The target is an archaeal NusA-like transcription elongation factor, possibly a single domain of it. The site combines helices, a short strand and loops, one of them rich in lysine.

Target sequence: MEEIRMMNAVQQLTRVMPKDCIIEENLVSFLIPSKLMGKAIGKKAVNIKELENSLKKRVEFVAEYEKAEDVFANALEVNYLSSKKTDSKIVLNLNSISKAKVMKNNSRMKRVKELIKRNYGAELVIK

Starting binder, a 117-residue nanobody: QVQLQESGGGLVQAGGSLRLSCAASGSTFLIYARGWYRQAPGKQRELVAVIIGEDIDYADSVKGRFTISRDNAKNTVYLQMDSLRPEDTAVYYCNALQYGFGVTEYWGQGTQVTVSS

The predicted pose of the binder on its target:
Amino acid sequence: MEEIRMMNAVQQLTRVMPKDCIIEENLVSFLIPSKLMGKAIGKKAVNIKELENSLKKRVEFVAEYEKAEDVFANALEVNYLSSKKTDSKIVLNLNSISKAKVMKNNSRMKRVKELIKRNYGAELVIK
Amino acid sequence: QVQLQESGGGLVQAGGSLRLSCAASGSTFLIYARGWYRQAPGKQRELVAVIIGEDIDYADSVKGRFTISRDNAKNTVYLQMDSLRPEDTAVYYCNALQYGFGVTEYWGQGTQVTVSS
Repeated sequence: MEEIRMMNAVQQLTRVMPKDCIIEENLVSFLIPSKLMGKAIGKKAVNIKELENSLKKRVEFVAEYEKAEDVFANALEVNYLSSKKTDSKIVLNLNSISKAKVMKNNSRMKRVKELIKRNYGAELVIK
Repeated sequence: QVQLQESGGGLVQAGGSLRLSCAASGSTFLIYARGWYRQAPGKQRELVAVIIGEDIDYADSVKGRFTISRDNAKNTVYLQMDSLRPEDTAVYYCNALQYGFGVTEYWGQGTQVTVSS
């Protein structure tokens, strides 16, 4: 309902349909196919600015990739040393600088982990 | 931090061709737009060509003569300039827009293109 309205607003303005969204009090985060990120963002972020004005919330785009690890790494702007996968868990090994960057951005990290859980069926854990 | 390096400029006669290259290096997370701008002496910098995602746009003055393309494996964009005219003489700059915790714009140092009549 509210999520459908938010995603329709993105489609209407950008012609890109998000895969999912997370709505918070002052922010909405959208999962966007990586190849469509440029179309969704617009030149000099004009579409993001217009969306924020229309939705009265900050807008965050998270790029969808084939691998959940890449969703996380790109959204938090870190590289990982290795990953280990089971049926439902992905363990990323990060160096100390990357861990600090992720922890500095805890709210975004939590949103991205939730998007990964919903859309990839996996719990992503930092080691 | 992203660094952009142009190459391929030079002197060419009218009707000739040049191919410009722009390699990106550094922290290149989610560069969603790559483009070429130019600045002739005494004029403002103007857009020549841009790739935003899968969409390409050109300035009217270069449509049909210039082609922008990219090689994602090399993190490089190209500007193929055919049927060059003296009015194309300018410093050509590559440009990139990166999305992360905000949008950041990067510029190369520029490469001179001179088209003689």

Numbering runs sequentially along each chain, not by an antibody scheme. All structures were computed, and every verdict on binding is a prediction from the modelled interface.

## Round 1: positions 33 and 52

The first replacements were alanine 33 to glutamine in CDR1 and isoleucine 52 to valine in CDR2. Ala33 had no lasting contact, while Ile52 lay against the target's Gly38 and Lys43. As a result of the pair, predicted affinity increased, and this variant became the baseline, the best design so far.

Gln33 hydrogen-bonded to the backbone of target Lys44, and Val52 added target Gly42 to its neighbours. The binder's Tyr32 gained a hydrogen bond to the target's Ala45 backbone, and its Asp57 a salt bridge to Lys43. Together, the replacements probably seated the lysine-rich loop better.

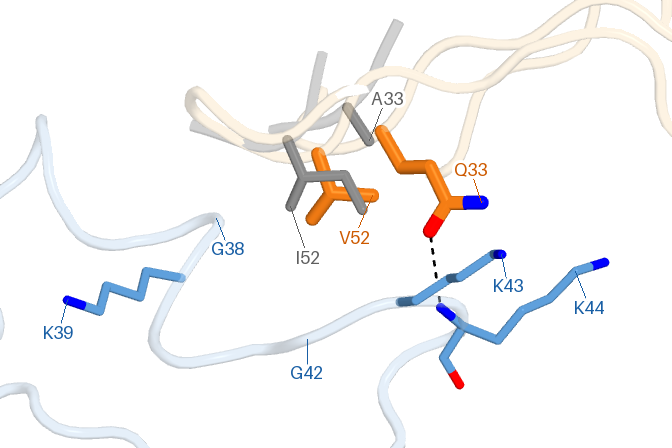
Alanine 33 to glutamine and isoleucine 52 to valine, old side chains gray and new ones orange, with target Gly38, Gly42, Lys43 and Lys44 in blue. Only one of the repeated predictions is pictured each time, with dashes for its possible hydrogen bonds; the text follows the consensus of the predictions, so the two can differ.

## Round 2: positions 33 and 57

Glutamine 33 to alanine and aspartate 57 to asparagine altered the partners of the target's Lys44 backbone and Lys43, respectively. By the model's reckoning, this was a weaker binder than the baseline.

Neither new residue held a steady contact, and the binder's Tyr32 shifted its hydrogen bond from target Ala45 to Gly42. Losing two polar links likely loosened the loop, though their separate costs were unknown.

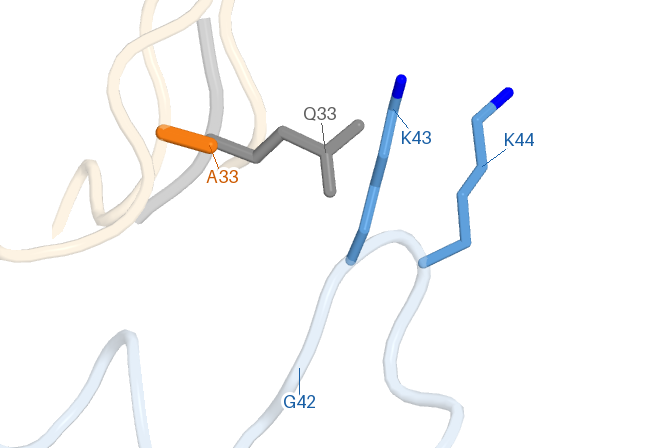
Glutamine 33 to alanine, beside target Gly42, Lys43 and Lys44.

## Round 3: positions 30, 52 and 101

Next came leucine 30 to serine, valine 52 to glutamine and, in CDR3, phenylalanine 101 to lysine. On the target, Leu30 touched Met37, Val52 touched Gly38, Gly42 and Lys43, and Phe101 nestled among Leu76, Glu77, Asn105 and Arg108. Upon these replacements, the complex was predicted to form far less readily.

Ser30 and Lys101 only grazed the target, Gln52 kept just Gly38, and three hydrogen bonds to the target's backbone disappeared. Polar side chains presumably filled these spots poorly, and target Arg108 may have repelled the lysine.

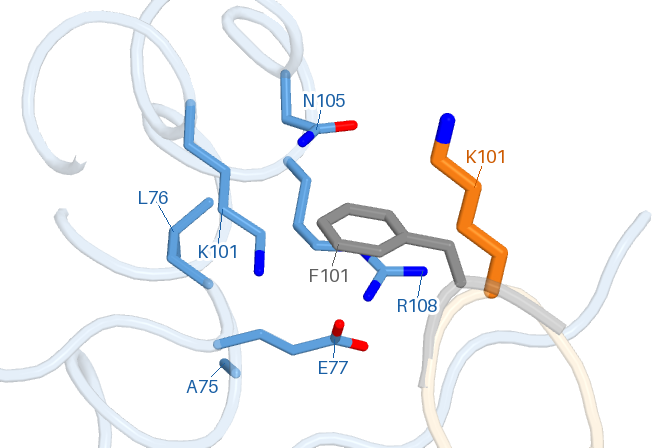
Phenylalanine 101 to lysine, with target Leu76, Glu77, Asn105 and Arg108.

## Round 4: positions 32, 97 and 101

This round combined tyrosine 32 to isoleucine, leucine 97 to phenylalanine and phenylalanine 101 to leucine. Tyr32 rested on the target's Gly38 and Ile41, Leu97 on Lys44, and Phe101 on the patch around Glu77. Against the baseline, the trio likely lost on computed binding.

Most contacts survived, but the hydrogen bond to target Ala45, the contact with Leu76 and the salt bridge from binder Glu105 to Lys44 were gone. Aliphatic chains at 32 and 101 may have covered the surface less fully than rings.

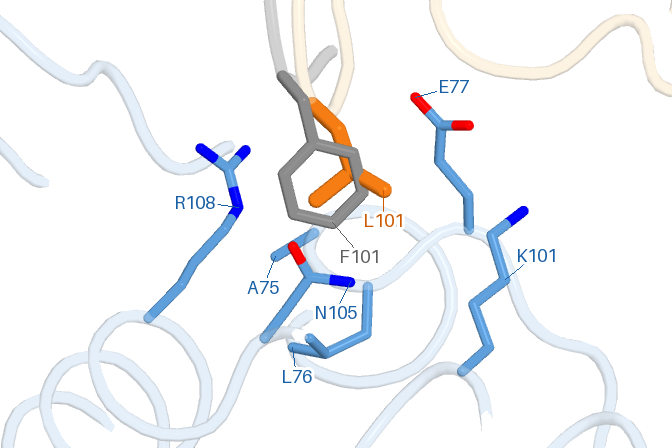
Phenylalanine 101 to leucine, among target Leu76, Glu77, Asn105 and Arg108.

## Round 5: positions 29, 32 and 99

The replacements were phenylalanine 29 to valine, tyrosine 32 to serine and tyrosine 99 to phenylalanine. Phe29 met the target's Glu77 and Val78, Tyr32 its Gly38 and Ile41, and Tyr99 a hydrophobic cluster of Met37, Ile41, Ile48 and Phe61. Carrying all three, the binder was expected to attach much less firmly.

No reliable binding arrangement emerged, so contacts could not explain the result. Trimming three aromatic residues at once plausibly removed too much packing.

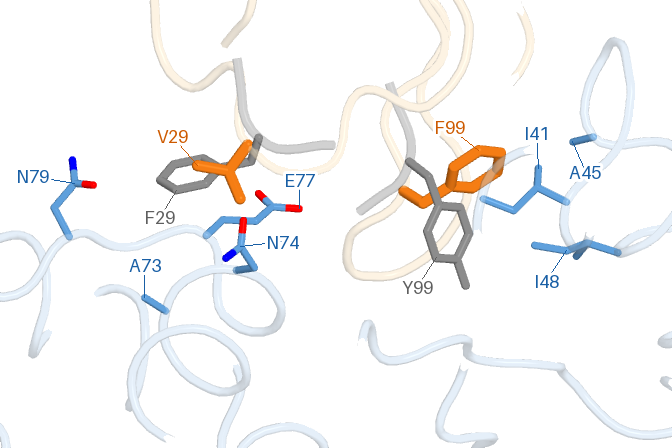
Tyrosine 99 to phenylalanine and phenylalanine 29 to valine, with target Ile41, Ile48, Asn74 and Glu77.

## Round 6: position 30

Leucine 30 to glutamine changed a side chain that leaned on target Met37. In the model, this variant probably bound less strongly than the baseline.

Gln30 merely brushed the target's Met37, Ala63, Asn74 and Ala75. An amide is costly to pull out of water without a hydrogen-bond partner, which may explain its poor fit beside methionine.

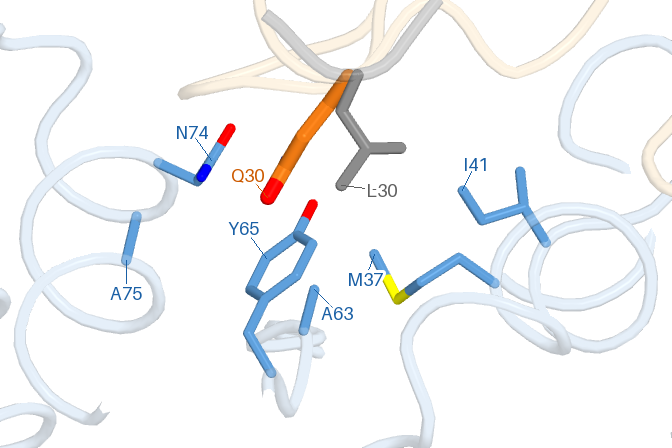
Leucine 30 to glutamine, near target Met37, Ala63, Asn74 and Ala75.

## Round 7: position 53

Glycine 53 to leucine added a side chain where CDR2 had only skimmed target Gly38. As a result, predicted affinity decreased sharply.

Leu53 reached target Leu36, while binder Tyr32 lost its hydrogen bond to target Ala45. The extra bulk, or the loss of glycine's backbone freedom, may have disturbed the fit. A new contact does not guarantee a gain.

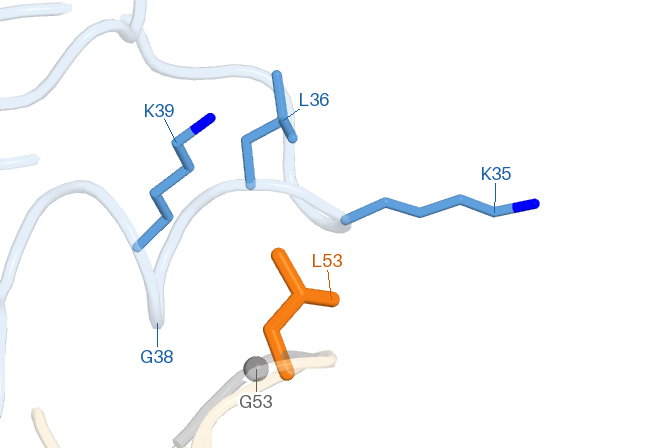
Glycine 53 to leucine, beside target Lys35, Leu36, Gly38 and Lys39.

## Round 8: positions 32 and 53

Tyrosine 32 to histidine accompanied glycine 53 to leucine. Both old residues bordered target Gly38, and the tyrosine also engaged Ile41 and Ala45. The model reckoned this a far weaker binder than the baseline.

Its placement on the target was uncertain. Leu53 had already been damaging alone, so the histidine's share could not be judged.

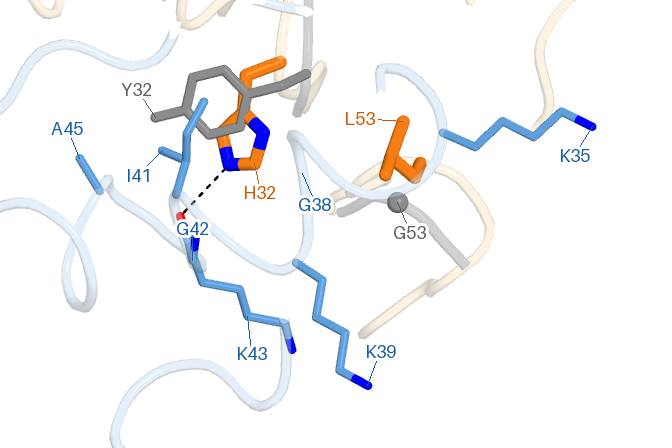
Tyrosine 32 to histidine and glycine 53 to leucine, with target Gly38, Ile41 and Ala45.

## Round 9: position 97

Leucine 97 to tryptophan enlarged a CDR3 residue lying against target Lys44. Upon this replacement, the complex was predicted to form about as readily, and the baseline stayed.

Trp97 kept that contact and binder Val103 reached target Ala45, but binder Glu105 lost its salt bridge. An indole can lie along lysine's hydrocarbon stem, and the gains and losses perhaps cancelled.

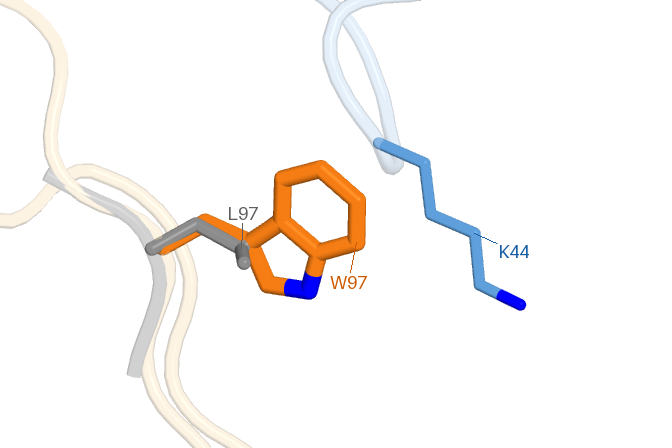
Leucine 97 to tryptophan, next to target Lys44.

## Round 10: position 30

Leucine 30 to methionine again changed the neighbour of target Met37. Against the baseline, it likely tied on modelled binding and was not kept.

Met30 made the same contact, suggesting that a flexible hydrophobic chain of similar size could stand in for leucine.

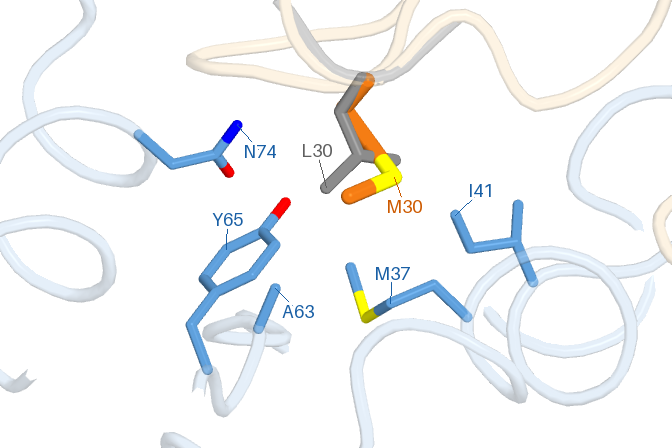
Leucine 30 to methionine, with target Met37, Ile41 and Ala63.

## Round 11: positions 32, 53 and 101

Tyrosine 32 to asparagine, glycine 53 to isoleucine and phenylalanine 101 to tyrosine came together. The old residues sat by the target's Ile41, Gly38 and Glu77, respectively. With these replacements, the binder was expected to hold on far less firmly.

The model gave no trustworthy contacts. Bulk at 53 was a reasonable suspect after round 7, but either other replacement could have contributed.

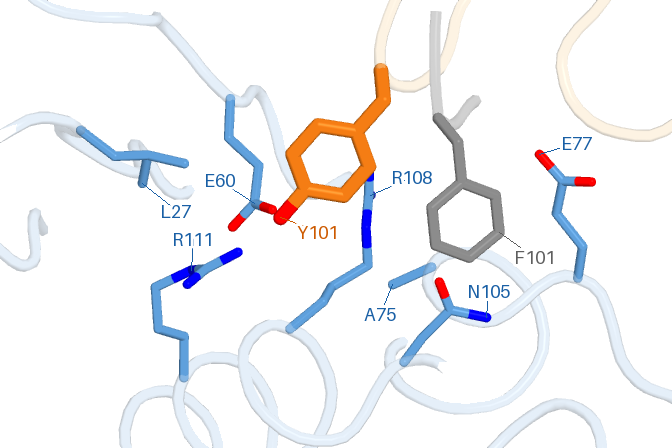
Phenylalanine 101 to tyrosine, overlaid on the baseline's pose, with target Glu77, Asn105 and Arg108.

## Round 12: positions 30, 97 and 102

Leucine 30 to methionine and leucine 97 to tryptophan returned, joined by glycine 102 to arginine in CDR3. The leucines touched target Met37 and Lys44, and Gly102 had no regular partner. This variant probably bound more strongly, according to the model, and became the baseline.

Met30 and Trp97 kept those contacts. Binder Val103 gained target Ala45, while the Glu105 salt bridge and Val52's contact with target Gly38 lapsed. Arg102 touched nothing consistently, so the contacts did not explain the gain. Since the other two replacements had each tied alone, either the arginine or the combination may have been responsible.

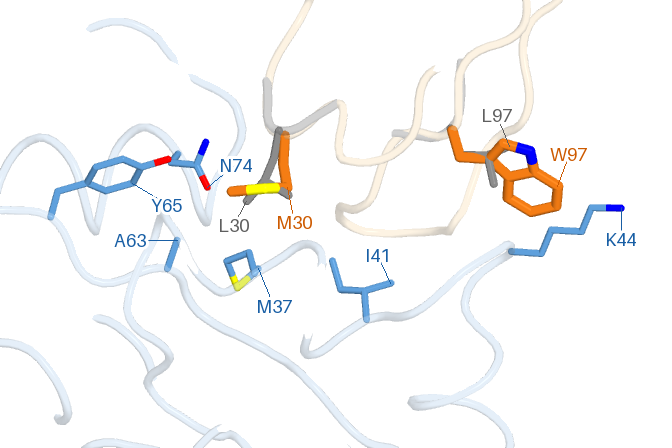
Leucine 30 to methionine and leucine 97 to tryptophan, with target Met37, Ile41 and Lys44.

## Round 13: position 99

Tyrosine 99 to methionine removed a residue that sat among the target's Met37, Ile41, Ile48 and Phe61 and hydrogen-bonded to the Phe61 backbone. As a result, computed affinity fell steeply.

The binder could no longer be placed with confidence. Methionine is hydrophobic but has neither ring nor hydroxyl, so greasiness alone was apparently insufficient.

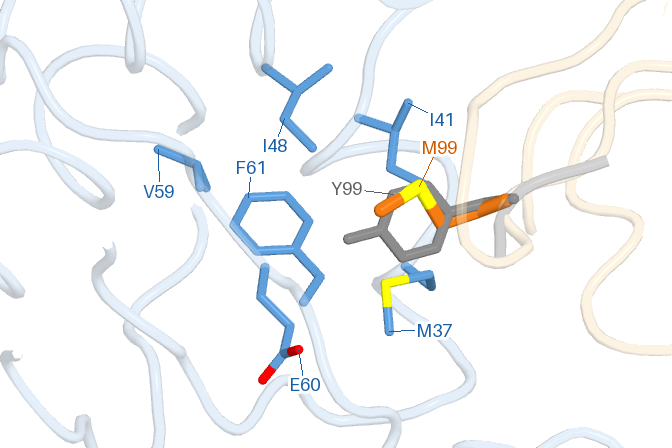
Tyrosine 99 to methionine, among target Met37, Ile41, Ile48 and Phe61.

## Round 14: position 32

Tyrosine 32 to phenylalanine took the hydroxyl from a residue that touched target Gly38 and Ile41 and hydrogen-bonded to the Ala45 backbone. By the model's estimate, this was a stronger binder than the baseline, and it was carried forward.

Phe32 pressed against Ile41 and Ala45 without the hydrogen bond. That bond may never have repaid the cost of stripping water from the hydroxyl, and its loss alone probably did not explain the earlier setbacks.

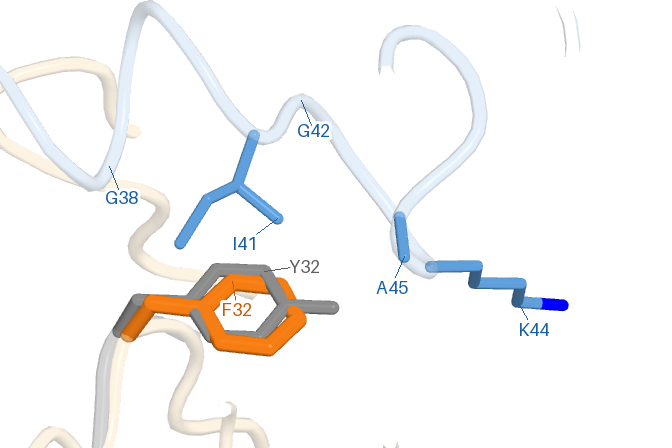
Tyrosine 32 to phenylalanine, beside target Gly38, Ile41 and Ala45.

## Round 15: position 30

Methionine 30 to isoleucine reshaped the side chain resting on target Met37. Upon this replacement, the complex was predicted to form much less readily.

There was no dependable structure to inspect. Isoleucine branches nearer the backbone than leucine or methionine, which may have strained CDR1.

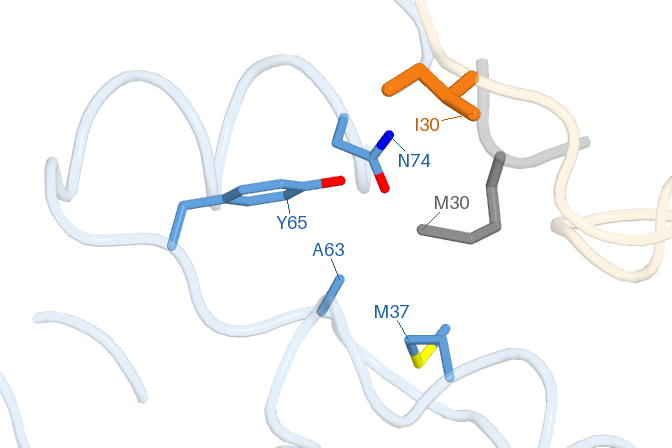
Methionine 30 to isoleucine, overlaid on the baseline's pose, with target Met37, Ala63, Tyr65 and Asn74.

## The final design and what the target wanted

The best design came from round 14, carrying Met30, Phe32, Gln33, Val52, Trp97 and Arg102. It had a confidently modelled interface and was predicted to bind far better than the start.

Final sequence: QVQLQESGGGLVQAGGSLRLSCAASGSTFMIFQRGWYRQAPGKQRELVAVIVGEDIDYADSVKGRFTISRDNAKNTVYLQMDSLRPEDTAVYYCNAWQYGFRVTEYWGQGTQVTVSS

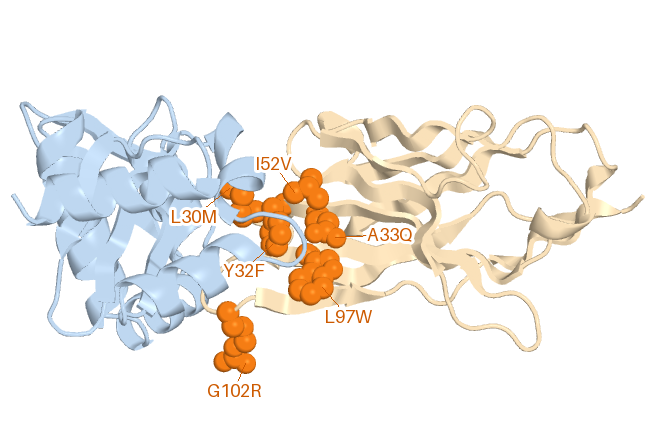
The final complex, target pale blue and binder pale orange, with side chains that differ from the start as orange spheres.

The predictions favored hydrophobic cover for the target's Met37 and Ile41: tyrosine at binder position 99, phenylalanine at 32, and methionine or leucine at 30. Along the lysine-rich loop, they favored the binder's Gln33 bonding to the backbone, paired with a compact Val52, and accepted leucine or tryptophan at 97, with Val103 alongside. The binder's Phe29 and Phe101 covered the region around target Glu77, although neither was tested alone.

The things to avoid, on these predictions, were polar or beta-branched residues at 30, bulk at 53, a flexible chain in place of Tyr99, and giving up Gln33 and Asp57 together.